Interviewer: A target threonine sits at the rim of a hydrophobic patch, its backbone available for hydrogen bonding. It belongs to a Plasmodium RESA N-terminal domain-containing protein from Thermoprotei.

The target sequence is: MSNTGDCLDHYIKAVDEGGSHVDSEPEKTLETLYKVFEEIIKILAYHHNVEDVMSRVEFFGEWSIEDLTNTINQLSEVYGEEIILLWDDILAFYTLNEKDPSKIKEMLDLFKIFLIKISSEICREK

The starting minibinder is: VIFFKDYRKIRKEGRNPFKKALFLLFELKQKEKDDPEAKEIYEALQKIVKEELEEKIEEVEEKKQ

A model of the two together, with the target as the first chain:
């Protein structure tokens, strides 16, 4: 898929690549999904100016899981509960080491749909 | 399938006691590769959390009948 305004294309391709090894290396797929989501949360925090979390992160030099979660809670005012549910799913699959390729693929597909949606929204906004 | 959907329902209807456990699992997971003691704790806690989640899902499914 090619389009001029797709500023998240790199992340969407990474999710697809992770999906290609879900049968043989599900743990690696889950790590990829978590890392992509973490980066997306940071991008959205800057785009929507989530000042309290960003100020704390600037002071400490790193993002904690609580920082990411607080950001997601604030972003839900823009994106609805969907972003919270996706984060909860990815966190649970990653930390509980889910191994069922069908479950992981289902979650991956939902996450990719979300990424495409937000890419079309934030990459065109001024 | 059931884990994912019923976990979301449990979270929506009240406090999410599993979220703090998931945060602890996340911290331990970051250390497991370099710290054998952290790995043992991570695996033990992960098993407990999975069992608790499975029990909660079964309770929710039984009430739907």
């Amino acid at each position: 898929m090619s389009n001029t305004g797709d500023c998240l294309d790199h992340y969407i391709k990474a999710v697809d690549e992770g999906g290609s090894h879900v049968d043989s290396e599900p743990e690696k797929t889950l790590e990829t999904l978590y890392k992509v989501f973490e980066e997306i949360i940071k991008i959205l925090a800057y785009h929507h100016n989530v000042e309290d979390v960003m100020s704390r992160v600037e002071f400490f030099g790193e993002w904690s899981i609580e920082d990411l979660t607080n950001t997601i809670n604030q972003l839900s005012e823009v994106y609805g509960e969907e972003i919270i549910l996706l984060w909860d799913d990815i966190l649970a699959f990653y930390t509980l080491n889910e191994k069922d390729p069908s479950k992981i693929k289902e979650m991956l597909d939902l996450f990719k749909i979300f990424l495409i949606k937000i890419s079309s929204e934030i990459c065109r906004e001024k | 399938v059931i884990f994912f959907k019923d976990y979301r329902k449990i979270r929506k209807e009240g406090r999410n006691p599993f979220k703090k456990a998931l945060f602890l699992l996340f911290e331990l997971k970051q250390k497991e590769k370099d710290d054998p003691e952290a790995k043992e704790i991570y695996e033990a806690l992960q098993k407990i959390v999975k069992e608790e989640l499975e029990e909660k899902i079964e309770e929710v499914e039984e009430k739907k009948q």

How do they meet?

Designer: The binder's first helix runs from an acidic patch around target Asp88 and Asp89, across Leu91, to that threonine, Thr95. Its second helix meets target Thr95 and Leu96. All structures and binding outcomes here are computed predictions, not measurements. Each candidate is compared with the template, the best design so far, and its mutations carry forward only if it does better.

Interviewer: What happens with L25F and E32K in the binder?

Designer: Predicted affinity falls sharply. In the first helix, Leu25 rests against target Thr95, while binder Glu32 has no lasting contact. The candidate cannot be placed reliably on the target. A bulky ring may crowd the threonine, though the two mutations are not separated.

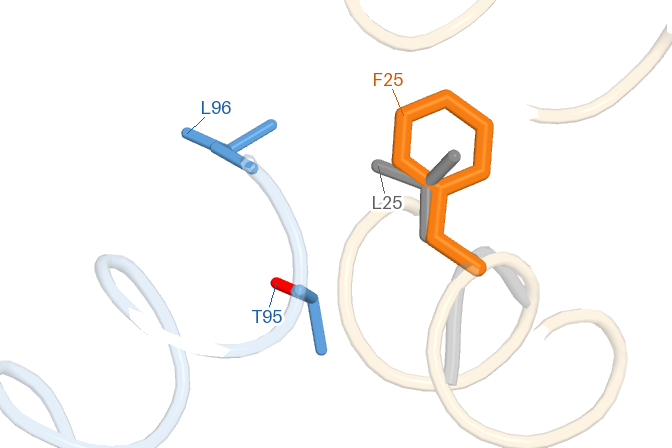
L25F beside target Thr95 and Leu96, with the old side chain gray, the new one orange and target residues blue. These views use one predicted model apiece and draw its polar contacts as dashes; the description keeps to bonds found in a majority of the models.

Interviewer: And L25S alone?

Designer: The modelled interface deteriorates badly, leaving no dependable binding mode. Serine is small and polar, so it probably cannot supply the nonpolar cover that leucine gives target Thr95.

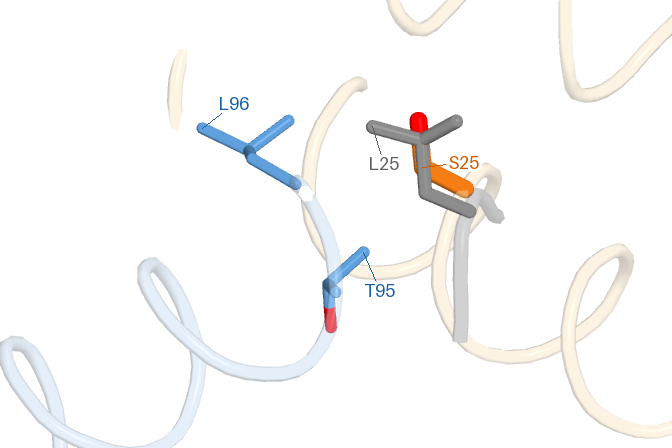
L25S near target Thr95 and Leu96.

Interviewer: How about R8H, Y42L and Q46F?

Designer: Predicted affinity falls. In the template, Arg8 forms a salt bridge with target Asp89, and second-helix Tyr42 and Gln46 hydrogen-bond to the target's Thr95 backbone. Histidine is mostly neutral, and leucine and phenylalanine side chains cannot donate hydrogen bonds. Any of these could matter, since the candidate's placement is uncertain.

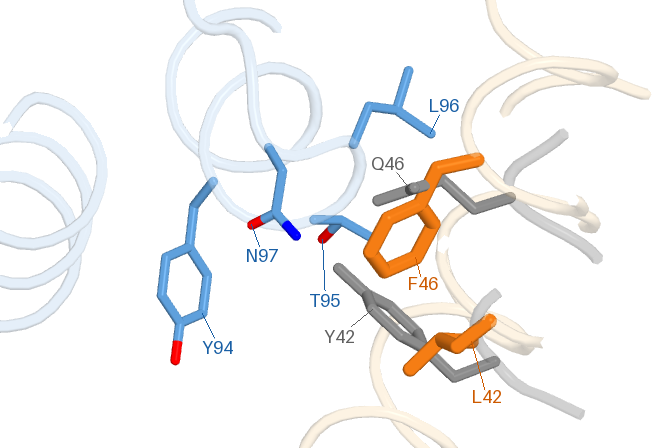
Q46F and Y42L with target Tyr94, Thr95, Leu96 and Asn97.

Interviewer: What do F4R and Y42T do?

Designer: The modelled interface deteriorates, and the binder's position becomes unclear. Its loop residue Phe4 lies against target Asp89, Phe93 and Leu110 in the template. Arginine may suit that partly greasy surface poorly, and threonine is probably too short to replace tyrosine's bond to target Thr95.

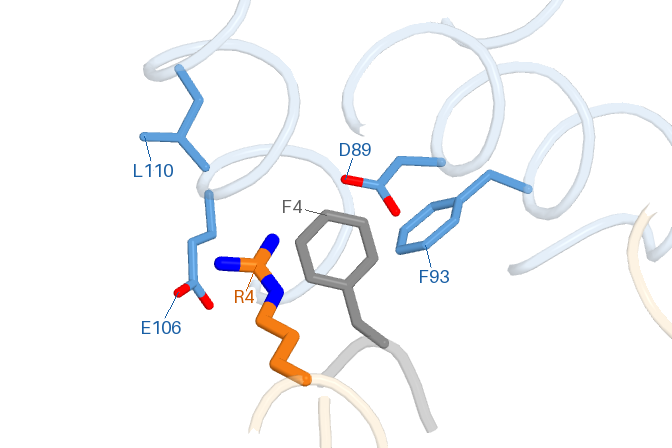
F4R laid onto the earlier design's pose, with target Asp89, Phe93, Glu106 and Leu110.

Interviewer: And F23L?

Designer: Predicted affinity rises sharply, making this the template. In the first helix, Phe23 touches target Ile65, Glu66, Thr69 and Leu91, whereas leucine keeps only the hydrophobic Ile65 and Leu91. Binder Lys19 now nestles against target Asp88 and Leu91, and binder Arg11 gains a salt bridge to target Glu81. The smaller side chain may let the helix seat more closely.

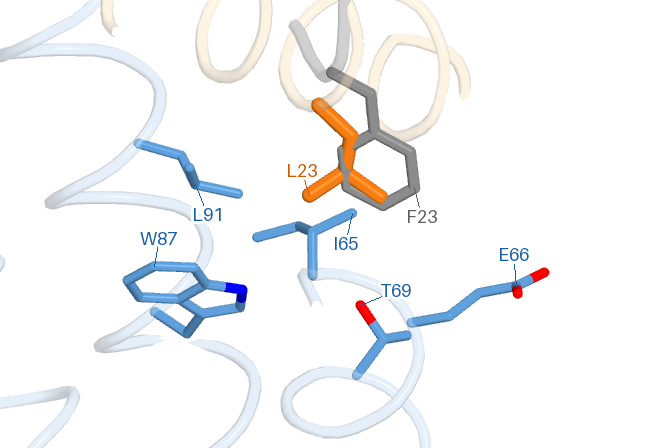
F23L among target Ile65, Glu66, Thr69, Trp87 and Leu91.

Interviewer: What about L22P?

Designer: The modelled interface deteriorates severely, with no trustworthy placement. The template's Leu22 lies on target Ala92 and Leu96. Proline lacks the backbone hydrogen a helix needs, so it probably distorts the first helix as well as giving up that packing.

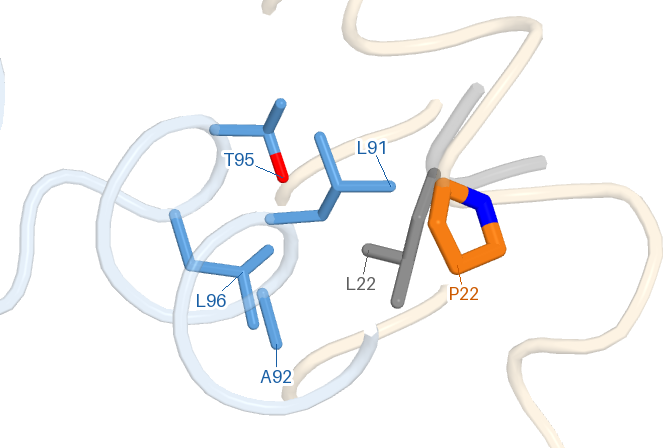
L22P near target Leu91, Ala92, Thr95 and Leu96.

Interviewer: How do R11K, K29F and Q46L fare?

Designer: Predicted affinity falls steeply. In the template, Arg11 pairs with target Glu81 and Asp88, while binder Lys29 pairs with target Glu27 and hydrogen-bonds to Asn97 and the Tyr94 backbone. Phenylalanine cannot make those bonds, nor can leucine replace glutamine's bond to target Thr95. Lysine keeps arginine's charge with less reach. Lost polar contacts are a plausible cause, but the new arrangement is unresolved.

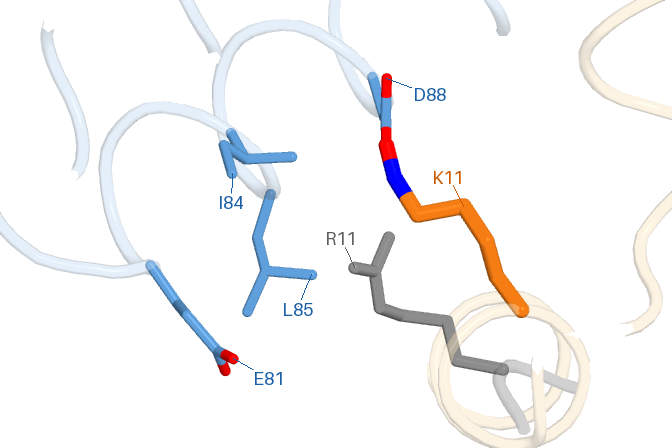
R11K with target Glu81, Ile84, Leu85 and Asp88.

Interviewer: And L25R with Y42P?

Designer: The modelled interface deteriorates greatly, and no clear binding mode emerges. Both original residues engage target Thr95. Arginine brings charge to a packing position, while proline removes the bonding hydroxyl and may kink the second helix. Either could be responsible.

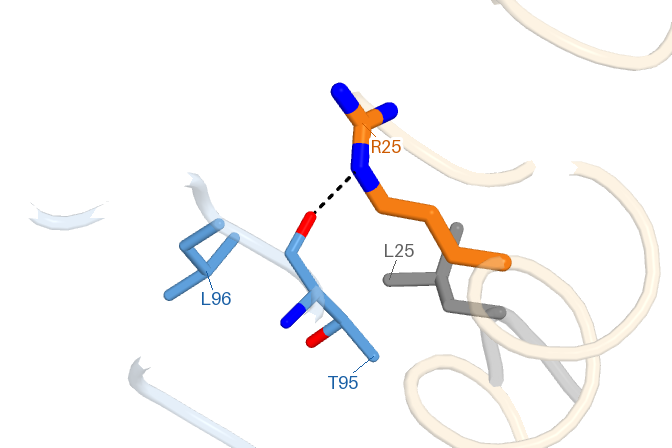
L25R beside target Thr95 and Leu96.

Interviewer: What comes of K19R and F26L?

Designer: Predicted affinity is essentially unchanged, so the template stays. In the first helix, Arg19 retains the salt bridge to target Asp88 but loses lysine's packing there and on Leu91. Binder Leu26 meets the same target residues as phenylalanine: Tyr34, Ile65, Leu91, Tyr94 and Thr95. That pocket apparently does not require an aromatic ring.

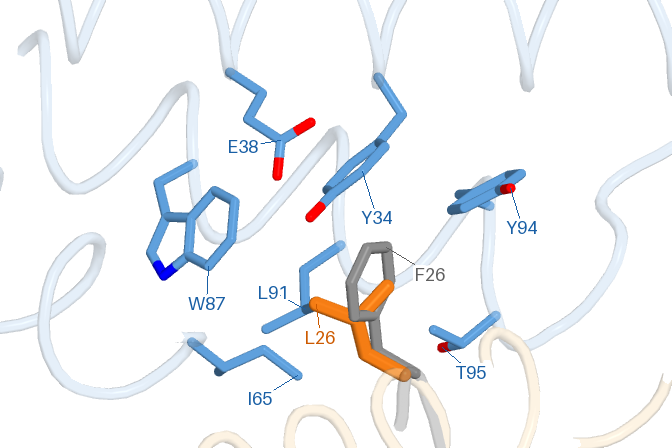
F26L with target Tyr34, Ile65, Trp87, Leu91, Tyr94 and Thr95.

Interviewer: How about F3H and L23V?

Designer: Predicted affinity falls. In the binder's loop, histidine loses Phe3's contact with target Phe93. Binder Val23 still reaches target Ile65 but no longer Leu91. Each mutation gives up hydrophobic packing, so both may contribute.

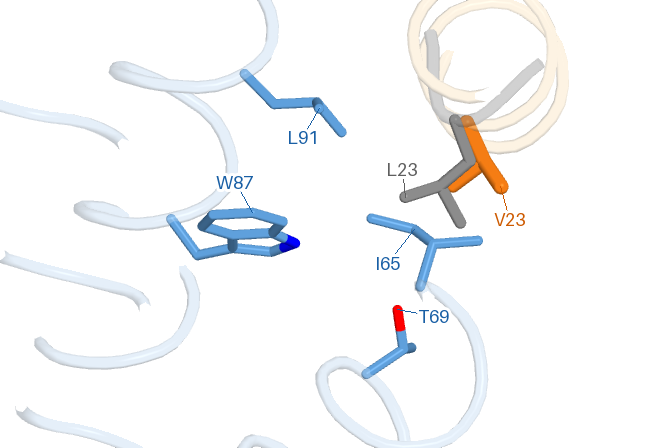
L23V near target Ile65, Thr69, Trp87 and Leu91.

Interviewer: And N16K, F26L and E58A?

Designer: The modelled interface improves, and all three enter the template. The binder shifts, its Leu26 adds target Trp87 to the pocket contacts, and its Arg15 gains a salt bridge to target Asp89. Binder Asn16 only grazes target Asp88, and neither Lys16 nor second-helix position 58 holds a contact. A more positive binder may suit this acidic surface, but no mutation can be credited alone.

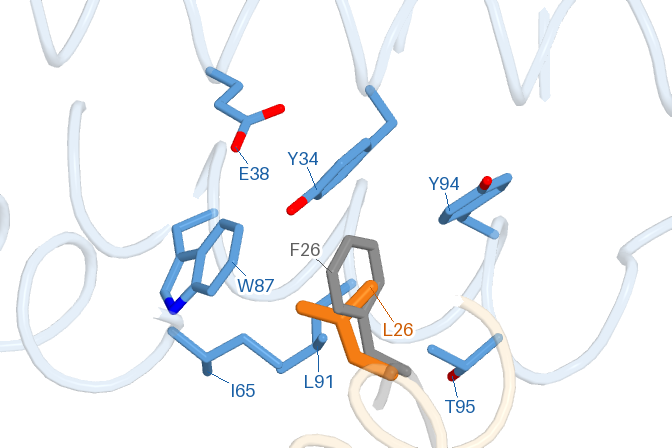
F26L among target Tyr34, Ile65, Trp87, Leu91, Tyr94 and Thr95.

Interviewer: What do R15K and L23I give?

Designer: Predicted affinity falls. First-helix Arg15 lies against target Asp88 and pairs with Asp89, whereas lysine holds neither. Binder Ile23 keeps leucine's contacts with target Trp87 and Leu91 and adds Ile65. Losing arginine's broad charged group may be the cost, although isoleucine's different branching could also matter.

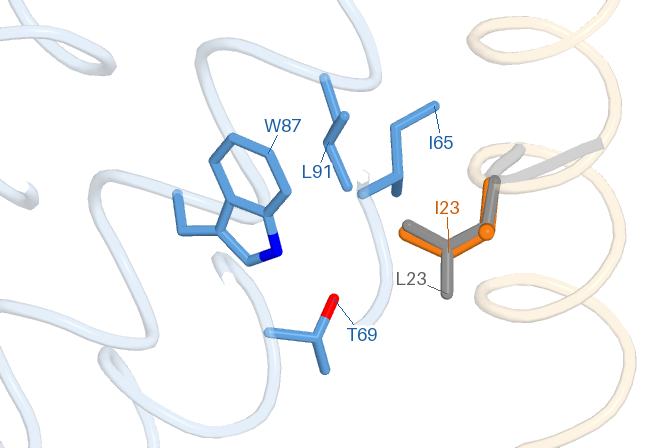
L23I with target Ile65, Thr69, Trp87 and Leu91.

Interviewer: What about G14A and K56A?

Designer: Predicted affinity rises, and this candidate becomes the template. These positions, one in each helix, have no stable target contact before or after, so local contacts do not explain it. Elsewhere, binder Lys9 gains a salt bridge to target Glu81, and binder Arg15 pairs with target Asp88 and touches Ala92. Alanine favors helices more than glycine does and might steady this stretch, but that effect is not isolated.

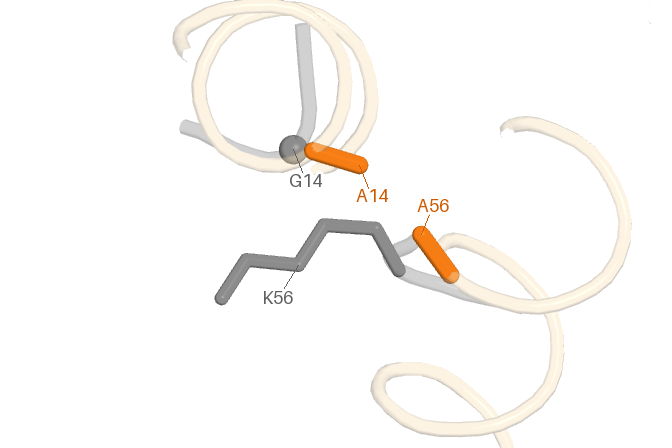
G14A and K56A, with no target residue close enough to be drawn.

Interviewer: And L23H with K29P?

Designer: The modelled interface deteriorates sharply. Binder His23 trades target Leu91 for Ile65 and a hydrogen bond to Thr69. Binder Pro29 loses lysine's packing on target Tyr94, and its neighbor Gln30 loses a hydrogen bond to target Tyr34. A polar ring on the hydrophobic face and a proline in the first helix are both plausible causes.

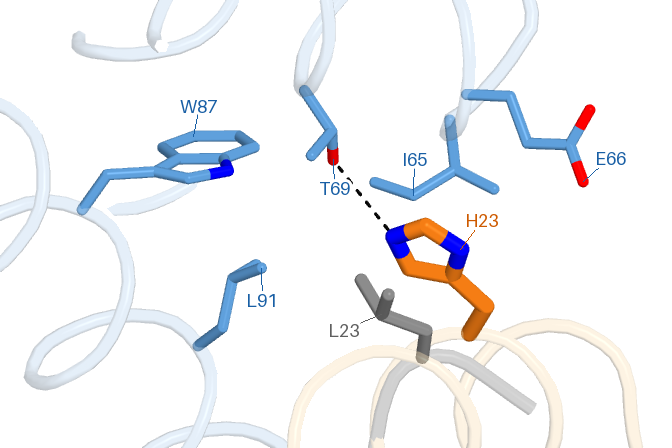
L23H near target Ile65, Glu66, Thr69, Trp87 and Leu91.

Interviewer: How do K19R and E32M fare?

Designer: Predicted affinity holds about level, and neither is kept. Binder Arg19 gives up lysine's packing on target Leu91 and only brushes Trp87 and Asp88, while binder position 32 remains without a steady partner. New hydrogen bonds from binder Lys29 to target Asn97 and the Tyr94 backbone may compensate.

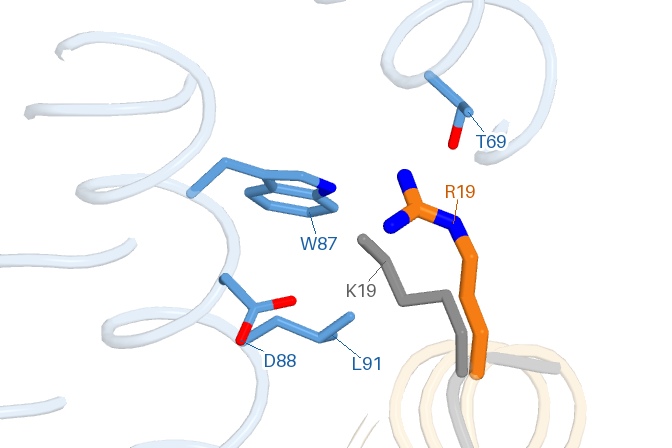
K19R beside target Thr69, Trp87, Asp88 and Leu91.

Interviewer: What happens with Y42F and L53A?

Designer: Predicted affinity falls a long way. Without tyrosine's hydroxyl, binder Phe42 cannot bond to the target's Thr95 backbone and scarcely reaches it. Also in the second helix, Ala53 loses leucine's faint contact with target Leu96. The binder shifts, and its Arg8 and Lys9 lose salt bridges to target Glu82 and Glu81, respectively. The missing hydroxyl is a likely cause, though L53A may contribute.

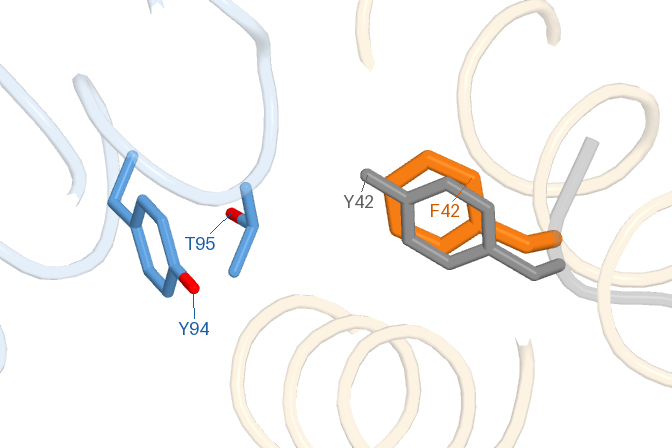
Y42F with target Tyr94 and Thr95.

Interviewer: Which design is best overall?

Designer: The template carrying G14A, N16K, F23L, F26L, K56A and E58A. Its interface is confidently modelled, and its predicted affinity is far above the starting design's.

Its sequence is: VIFFKDYRKIRKEARKPFKKALLLLLELKQKEKDDPEAKEIYEALQKIVKEELEEAIAEVEEKKQ

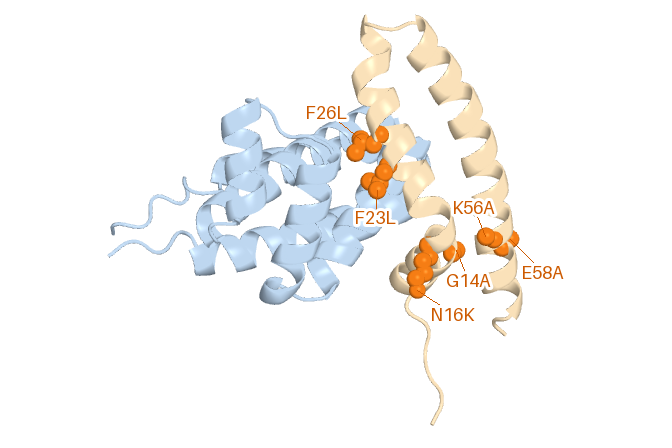
The whole final complex, with the target pale blue, the binder pale orange and side chains that differ from the start as orange spheres.

Interviewer: So what does this target want from a binder?

Designer: The predictions favor a helix with leucines at binder positions 22, 23, 25 and 26, covering the target surface around Leu91, Thr95 and Leu96. Leucine clearly outperforms phenylalanine at 23, while 26 accepts either. They also favor positive side chains at binder positions 8, 9, 11 and 15, facing target Glu81, Glu82, Asp88, Asp89 and Glu106. Arginine looks preferable at 11 and 15, whereas 19 appears to tolerate lysine or arginine.

At the rim, they favor keeping binder Lys29 against target Tyr94, and binder Tyr42 and Gln46 as hydrogen-bond donors to the target's Thr95 backbone. Single mutations argue against serine at binder position 25 and proline at 22. Less directly, combined mutations argue against other helical prolines, bulky or charged replacements at 25, valine, isoleucine or histidine at 23, and nonpolar replacements for those hydrogen-bond donors.